The target was a CENP-V/GFA domain-containing protein from Alphaproteobacteria, and the sequence used may represent just one domain of it.

Target sequence: MSKAKTRHTGGCGCGAIRYRIDEAPLSSGICHCQTCRKVASAPTLPFVTFPVRTLVYEQGAPRAFASSKGVVRTFCGSCGSPLGYQNDADPGLIDIMTVSLDEPDEYHPTFHVWTSEKVSWDVICDNLPAHPKSRP

The binder was a helical minibinder of 65 residues.

Starting sequence: GRREARRAARRALRLARRLRREGKITEQRFRSAEEQLRNLLAVPGVRASIVDSIFLALKYLDRQN

The site on the target spanned strands and loops from Val52 to Ala66, together with Arg20, Asp22, Val72, Gln86 to Asp88, and Pro91. The binder faced it with its second and third helices and the loop between them. All structures and binding effects described here were computed, and none was measured. Each mutant was made from, and compared with, the best design so far, called the parent.

## Mutant 1: position 57

The first substitution was alanine 57 to leucine, in the binder's third helix, where the alanine grazed the target's Arg53 and Leu55. Predicted binding was greatly diminished. No reliable pose emerged, which suggested that the branched leucine did not fit so close to the target.

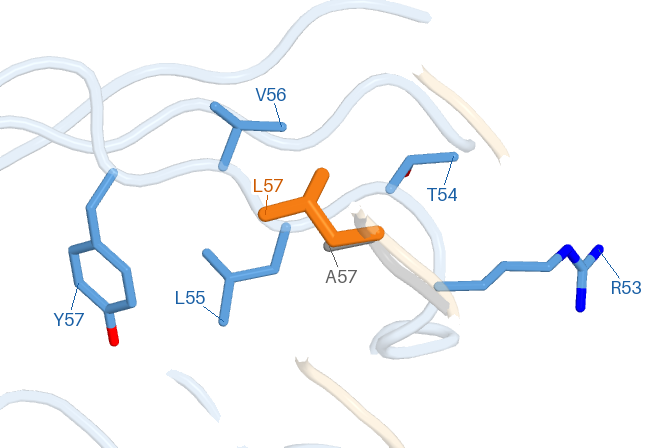
Alanine 57 to leucine, overlaid on the parent's pose near target residues Arg53 to Tyr57, with the old side chain gray, the new one orange and the target blue. Only one of the repeated predictions is pictured each time, with dashes for its possible hydrogen bonds; only those that persist from model to model count as bonds in the text.

## Mutant 2: positions 28, 36 and 44

This mutant combined glutamine 28 to histidine, glutamine 36 to phenylalanine and proline 44 to phenylalanine. In the second helix, Gln28 had hydrogen-bonded to the target's Glu58 backbone and Gln36 had rested on its Tyr57 and Ala61, while Pro44 in the loop brushed its Ala66. The computed verdict was severe impairment. The binder could not be placed with confidence, and no single substitution could be blamed.

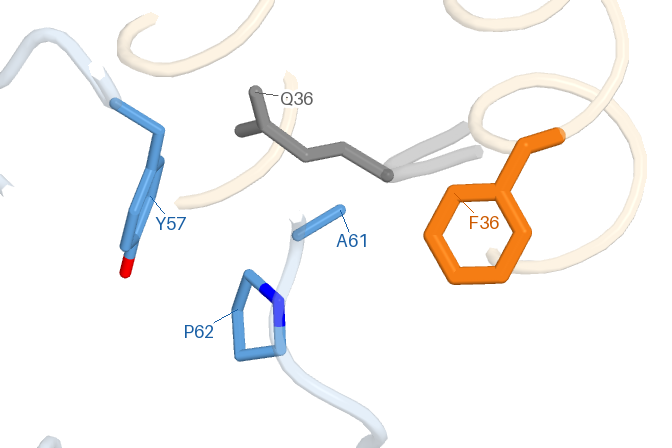
Glutamine 36 to phenylalanine, overlaid on the parent's pose beside the target's Tyr57, Ala61 and Pro62.

## Mutant 3: position 50

Isoleucine 50 to asparagine altered a third-helix residue that lay against the target's Val72, Gln86 and Asp88. Predicted affinity stood below the parent's. The asparagine kept only a faint contact with Val72, so this patch probably needed a hydrophobic side chain to cover it.

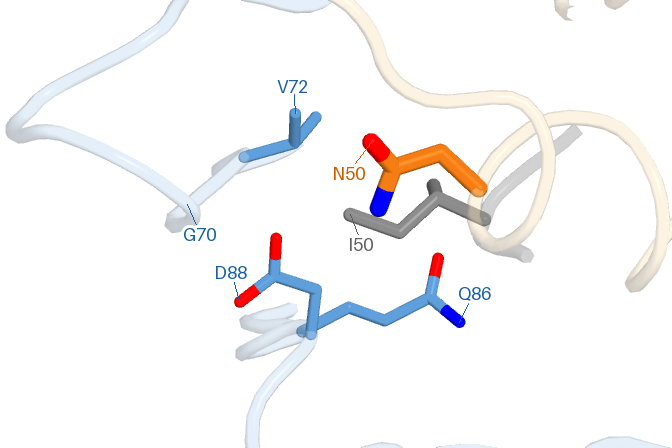
Isoleucine 50 to asparagine, with the target's Val72, Gln86 and Asp88.

## Mutant 4: position 29

Arginine 29 to glutamine changed a second-helix residue that leaned on the target's Val56 and formed a salt bridge with its Glu58, but also sat near its positively charged Arg20. Modelled binding was higher, and this mutant became the parent.

Gln29 stayed on Val56 and hydrogen-bonded to Glu58. Relief from repulsion by Arg20 probably outweighed the lost salt bridge. The gain came even though the binder's Gln28 lost its backbone hydrogen bond and its Gln36 left the target's Ala61.

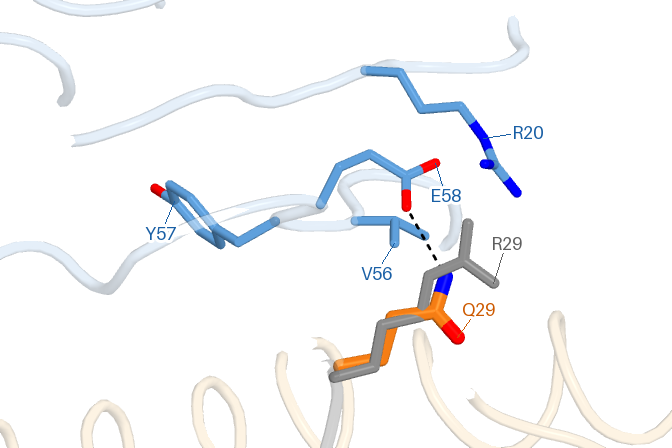
Arginine 29 to glutamine, with the target's Arg20, Val56 and Glu58.

## Mutant 5: positions 36, 56 and 61

Here glutamine 36 to glutamate, leucine 56 to isoleucine and leucine 61 to histidine were examined together. The old residues had touched the target's Tyr57, Arg53 and Val56, respectively. Predicted binding was sharply reduced, and no dependable pose was found. The added charge, altered branching or lost hydrophobic surface could each have contributed.

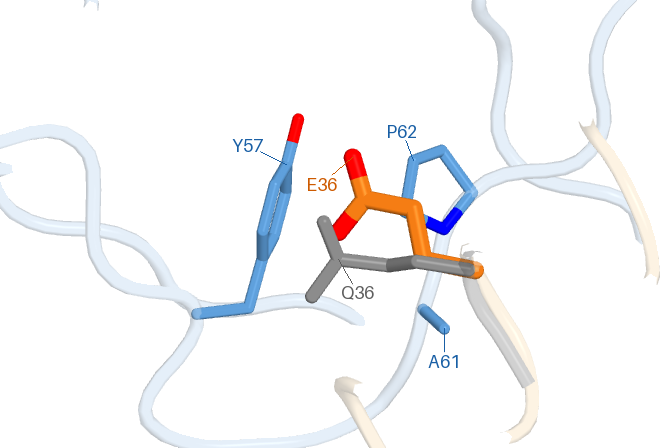
Glutamine 36 to glutamate, overlaid on the parent's pose near the target's Tyr57, Ala61 and Pro62.

## Mutant 6: position 31

Arginine 31 to lysine involved a second-helix residue with no lasting contact with the target. The prediction was essentially no change, and the parent was kept. The lysine also stayed clear of the target and preserved the charge, which likely explained the indifference.

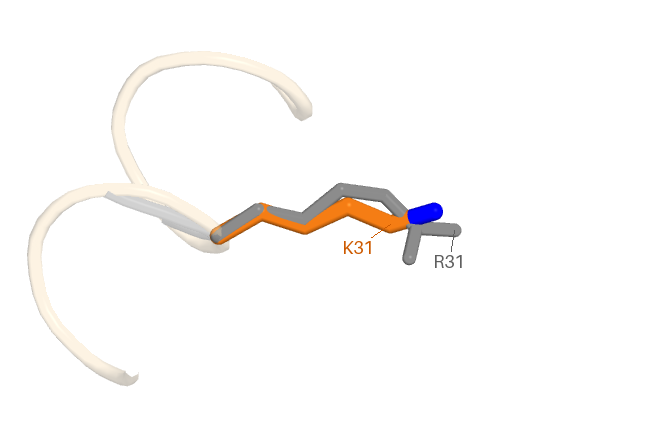
Arginine 31 to lysine, with no target residue near enough to be drawn.

## Mutant 7: position 57

Alanine 57 to aspartate returned to the small residue beside the target's Arg53 and Leu55. Computed affinity fell far below the parent's, with no trustworthy pose. A carboxylate pressed toward the target's backbone carbonyls would shed water without gaining a partner, a plausible cause.

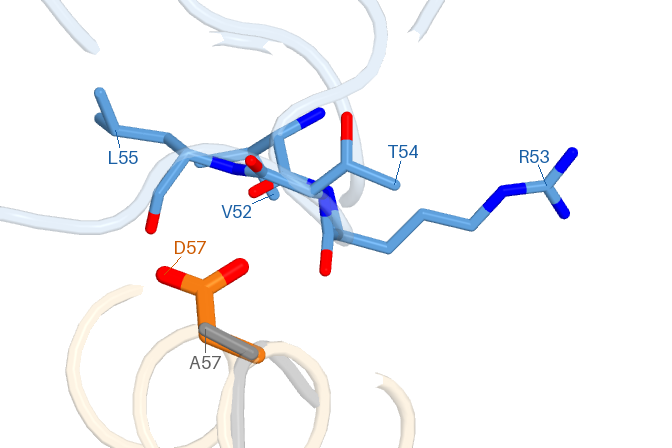
Alanine 57 to aspartate, overlaid on the parent's pose beside target residues Val52 to Leu55.

## Mutant 8: position 49

Serine 49 to tyrosine changed a third-helix residue in light contact with the target's Asp88 and Pro91. Predicted binding was much lower. The binder had no convincing placement, perhaps because the broad, rigid ring could not be accommodated against that target loop.

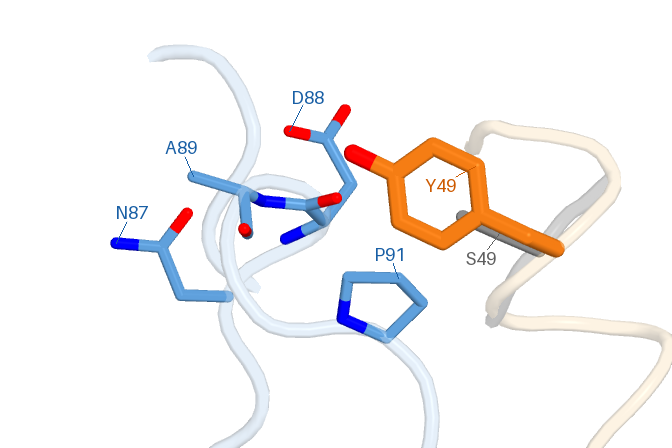
Serine 49 to tyrosine, overlaid on the parent's pose near the target's Asp88 and Pro91.

## Mutant 9: positions 32, 39 and 47

Serine 32 to arginine, asparagine 39 to proline and arginine 47 to glycine came together. Ser32 and Asn39, in the second helix, had hydrogen-bonded to the target's backbone at Gly60 and Pro62, and Asn39 also lay on its Arg63. The loop residue Arg47 had formed a salt bridge with the target's Asp88. Modelled binding was heavily diminished, leaving no reliable pose. Proline tends to disrupt helices, but its share of the damage was not isolated.

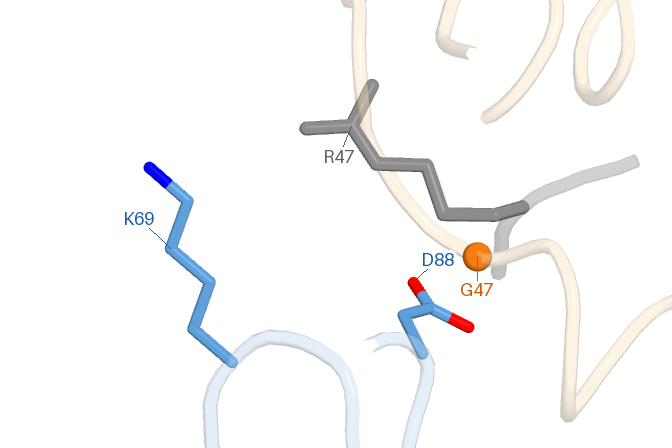
Arginine 47 to glycine, with the target's Lys69 and Asp88.

## Mutant 10: position 60

Tyrosine 60 to glutamate replaced a third-helix ring that covered the target's Asp22 and Thr54 and hydrogen-bonded to Asp22. The predicted verdict was impairment. Glu60 retained only the Thr54 contact, probably because it lacked both the ring and the donor group, and shared Asp22's negative charge. New contacts elsewhere, from the binder's Gln28 and Ser32 to the target's Gln59 and Tyr57, did not compensate.

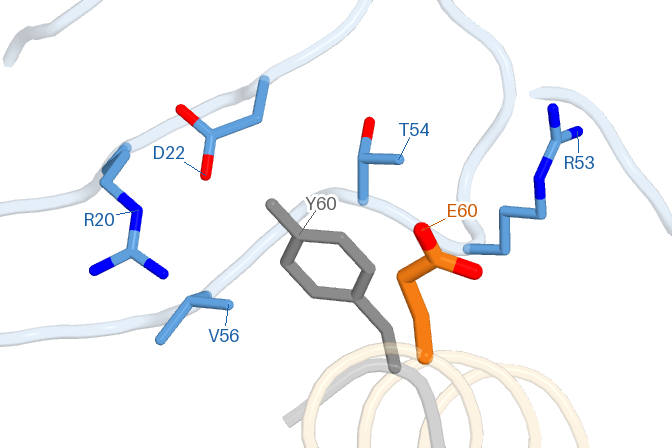
Tyrosine 60 to glutamate, with the target's Asp22 and Thr54.

## Mutant 11: position 61

Leucine 61 to isoleucine reshaped the third-helix side chain resting on the target's Val56. Predicted affinity stood far below the parent's. Ile61 still met Val56, but the binder's Ser53 and Tyr60 lost their hydrogen bonds to the target's Gln86 and Asp22. Branching nearer the backbone may have nudged the helix, though the contacts did not fully explain so large a drop.

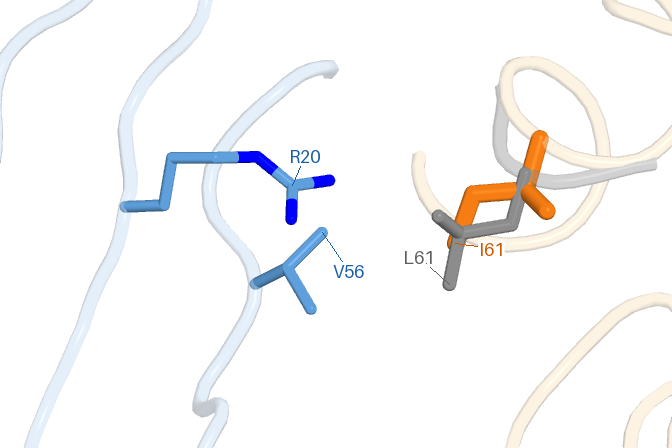
Leucine 61 to isoleucine, with the target's Arg20 and Val56.

## Mutant 12: position 40

Leucine 40 to phenylalanine enlarged a second-helix residue that just reached the target's Ala64 and Val72. Computed binding was about steady, and the parent remained. The ring settled onto the target's Ala64, Val72 and Thr74, while the binder's Ser53 lost its hydrogen bond to the target's Gln86. There was apparently room here, but filling it brought no net benefit.

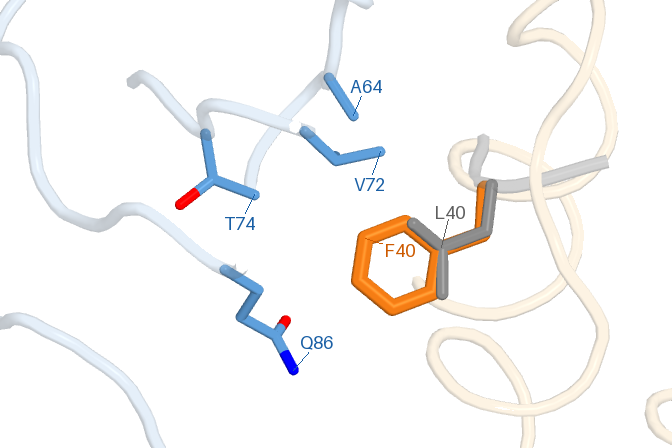
Leucine 40 to phenylalanine, with the target's Ala64, Val72, Thr74 and Gln86.

## Mutant 13: position 39

Next came asparagine 39 to valine. The asparagine had hydrogen-bonded to the target's Pro62 backbone and lain against its Arg63. Predicted binding was drastically diminished, with no credible pose. Valine's side chain cannot hydrogen-bond and suits helices poorly, and either shortcoming could have mattered.

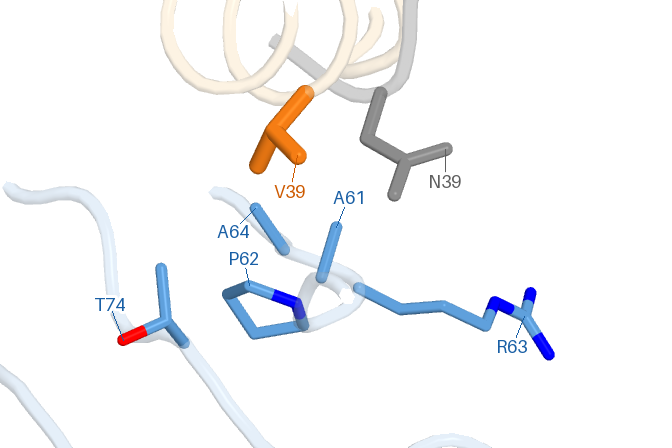
Asparagine 39 to valine, with target residues Ala61 to Ala64 and Thr74.

## Mutant 14: positions 35, 36 and 57

This mutant carried glutamate 35 to alanine, glutamine 36 to methionine and alanine 57 to asparagine. Glu35 had rested on the target's Ala61 and Gln36 on its Tyr57, while Ala57 skimmed its Arg53 and Leu55. The computed verdict was little change, so the parent stayed.

Ala35 scarcely reached the target's Ala61, whereas Met36 lay on its Tyr57 and Pro62. Asn57 hydrogen-bonded to the target's backbone at Arg53 and Leu55 and touched its Val56. Unlike leucine or aspartate, asparagine can donate hydrogen bonds, which may explain its acceptance here, although gains and losses among the substitutions could have cancelled.

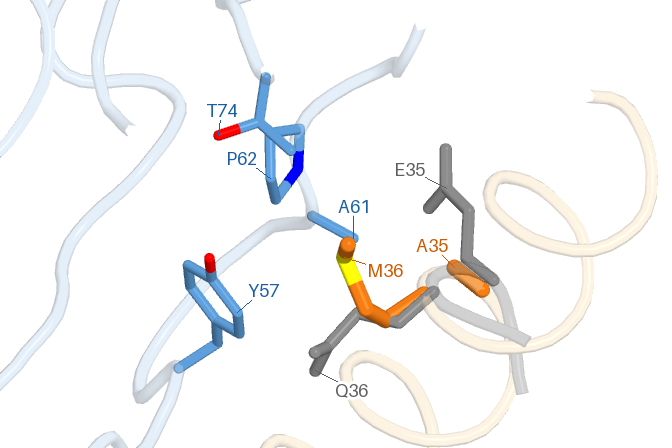
Glutamine 36 to methionine and glutamate 35 to alanine, with the target's Tyr57, Ala61 and Pro62.

## Mutant 15: positions 29, 35 and 61

Glutamine 29 to glutamate was joined by glutamate 35 to aspartate and leucine 61 to valine. Gln29 had hydrogen-bonded to the target's Glu58, Glu35 had touched its Ala61, and Gln29 and Leu61 had both met its Val56. Modelled affinity was far beneath the parent's.

Glu29 formed a salt bridge with the target's Arg20 but faced the like charge of its Glu58. The shorter Asp35 and Val61 made only glancing contacts, and the binder's Tyr60 left the target's Asp22. Repulsion and looser packing may both have counted.

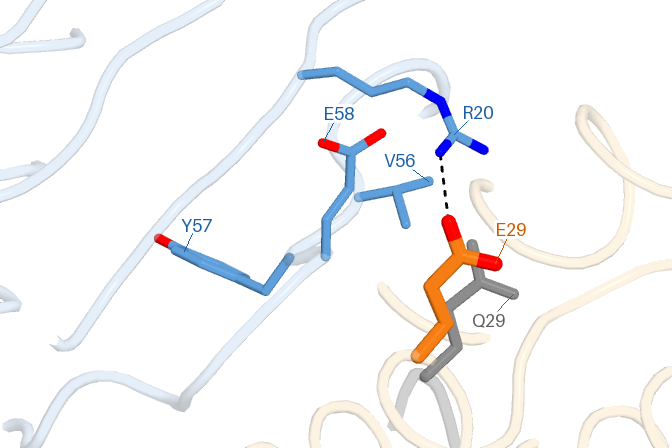
Glutamine 29 to glutamate, with the target's Arg20, Val56 and Glu58.

## Mutant 16: positions 46, 57 and 61

Valine 46 to leucine, alanine 57 to valine and leucine 61 to aspartate were combined. Val46, in the loop, had grazed the target's Val72, Ala57 had brushed its Arg53 and Leu55, and Leu61 had covered its Val56. Predicted binding was far lower, and no pose was dependable. Crowding at binder position 57 and a charge against the target's Val56 were plausible causes that could not be separated.

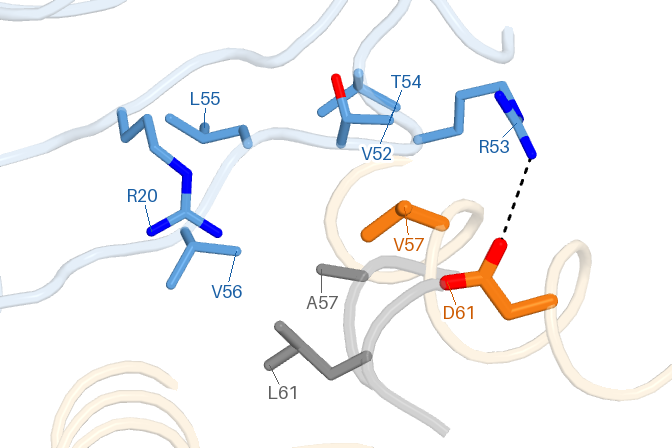
Alanine 57 to valine and leucine 61 to aspartate, overlaid on the parent's pose near the target's Arg20 and Val52 to Val56.

## Mutant 17: positions 47, 49 and 54

Here arginine 47 to lysine, serine 49 to lysine and isoleucine 54 to valine were examined. Arg47 had made a salt bridge with the target's Asp88, Ser49 had lightly touched its Asp88 and Pro91, and Ile54, in the third helix, had no steady target contact. Predicted binding was enhanced, and this mutant became the parent.

Lys47 stayed against Asp88 without the salt bridge, and Val54 remained out of contact. Lys49 hydrogen-bonded to the Asp88 backbone and lay along Asp88 and Pro91, perhaps because a flexible chain could fit where tyrosine had not. Elsewhere, the binder's Gln28, Ser32 and Asn39 gained contacts, while its Ile50 left the target's Val72. The improvement could be credited only to the set.

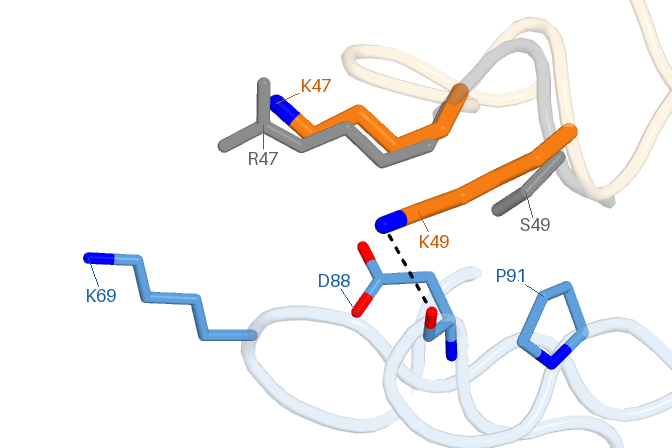
Arginine 47 to lysine and serine 49 to lysine, with the target's Lys69, Asp88 and Pro91.

## What the target favored

Mutant 17 was the best design overall, with a confidently modelled interface and better predicted binding than the start. It carried arginine 29 to glutamine, arginine 47 to lysine, serine 49 to lysine and isoleucine 54 to valine.

Final sequence: GRREARRAARRALRLARRLRREGKITEQQFRSAEEQLRNLLAVPGVKAKIVDSVFLALKYLDRQN

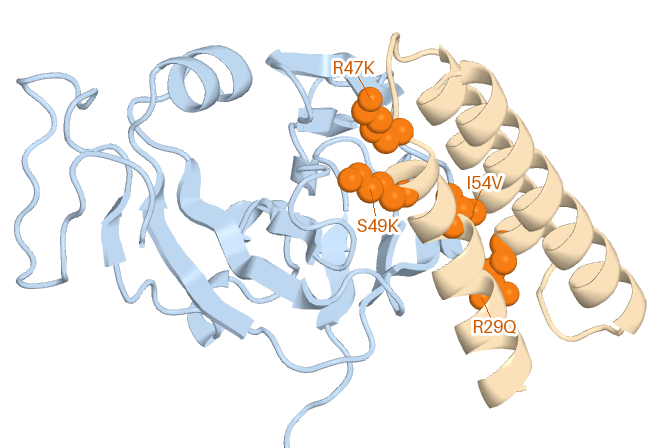
The final complex, with the target pale blue, the binder pale orange and the side chains that differ from the start as orange spheres.

Along the binder's second helix, the predictions favored neutral hydrogen-bonding side chains: Gln29 between the target's oppositely charged Arg20 and Glu58, and Asn39 at its Pro62 backbone. Ser32 bonded to the target's Gly60 backbone and the loop's Val43 covered its Ala64 to Ala66, though neither was tested alone.

Along the third helix, the predictions favored hydrophobic Ile50 against the target's Gln86 and Asp88, the ring and hydroxyl of Tyr60 at its Asp22, and leucine specifically at position 61 on its Val56. Lysines at binder positions 47 and 49 suited the target's Asp88 loop, at least in combination with Val54. Position 57 was best left small, with asparagine a possible alternative, while positions 31 and 40 accepted the similar residues tried.

In the binder, the predictions argued against a charge at position 29, valine at 39, tyrosine at 49, asparagine at 50, leucine or aspartate at 57, glutamate at 60 and even isoleucine at 61.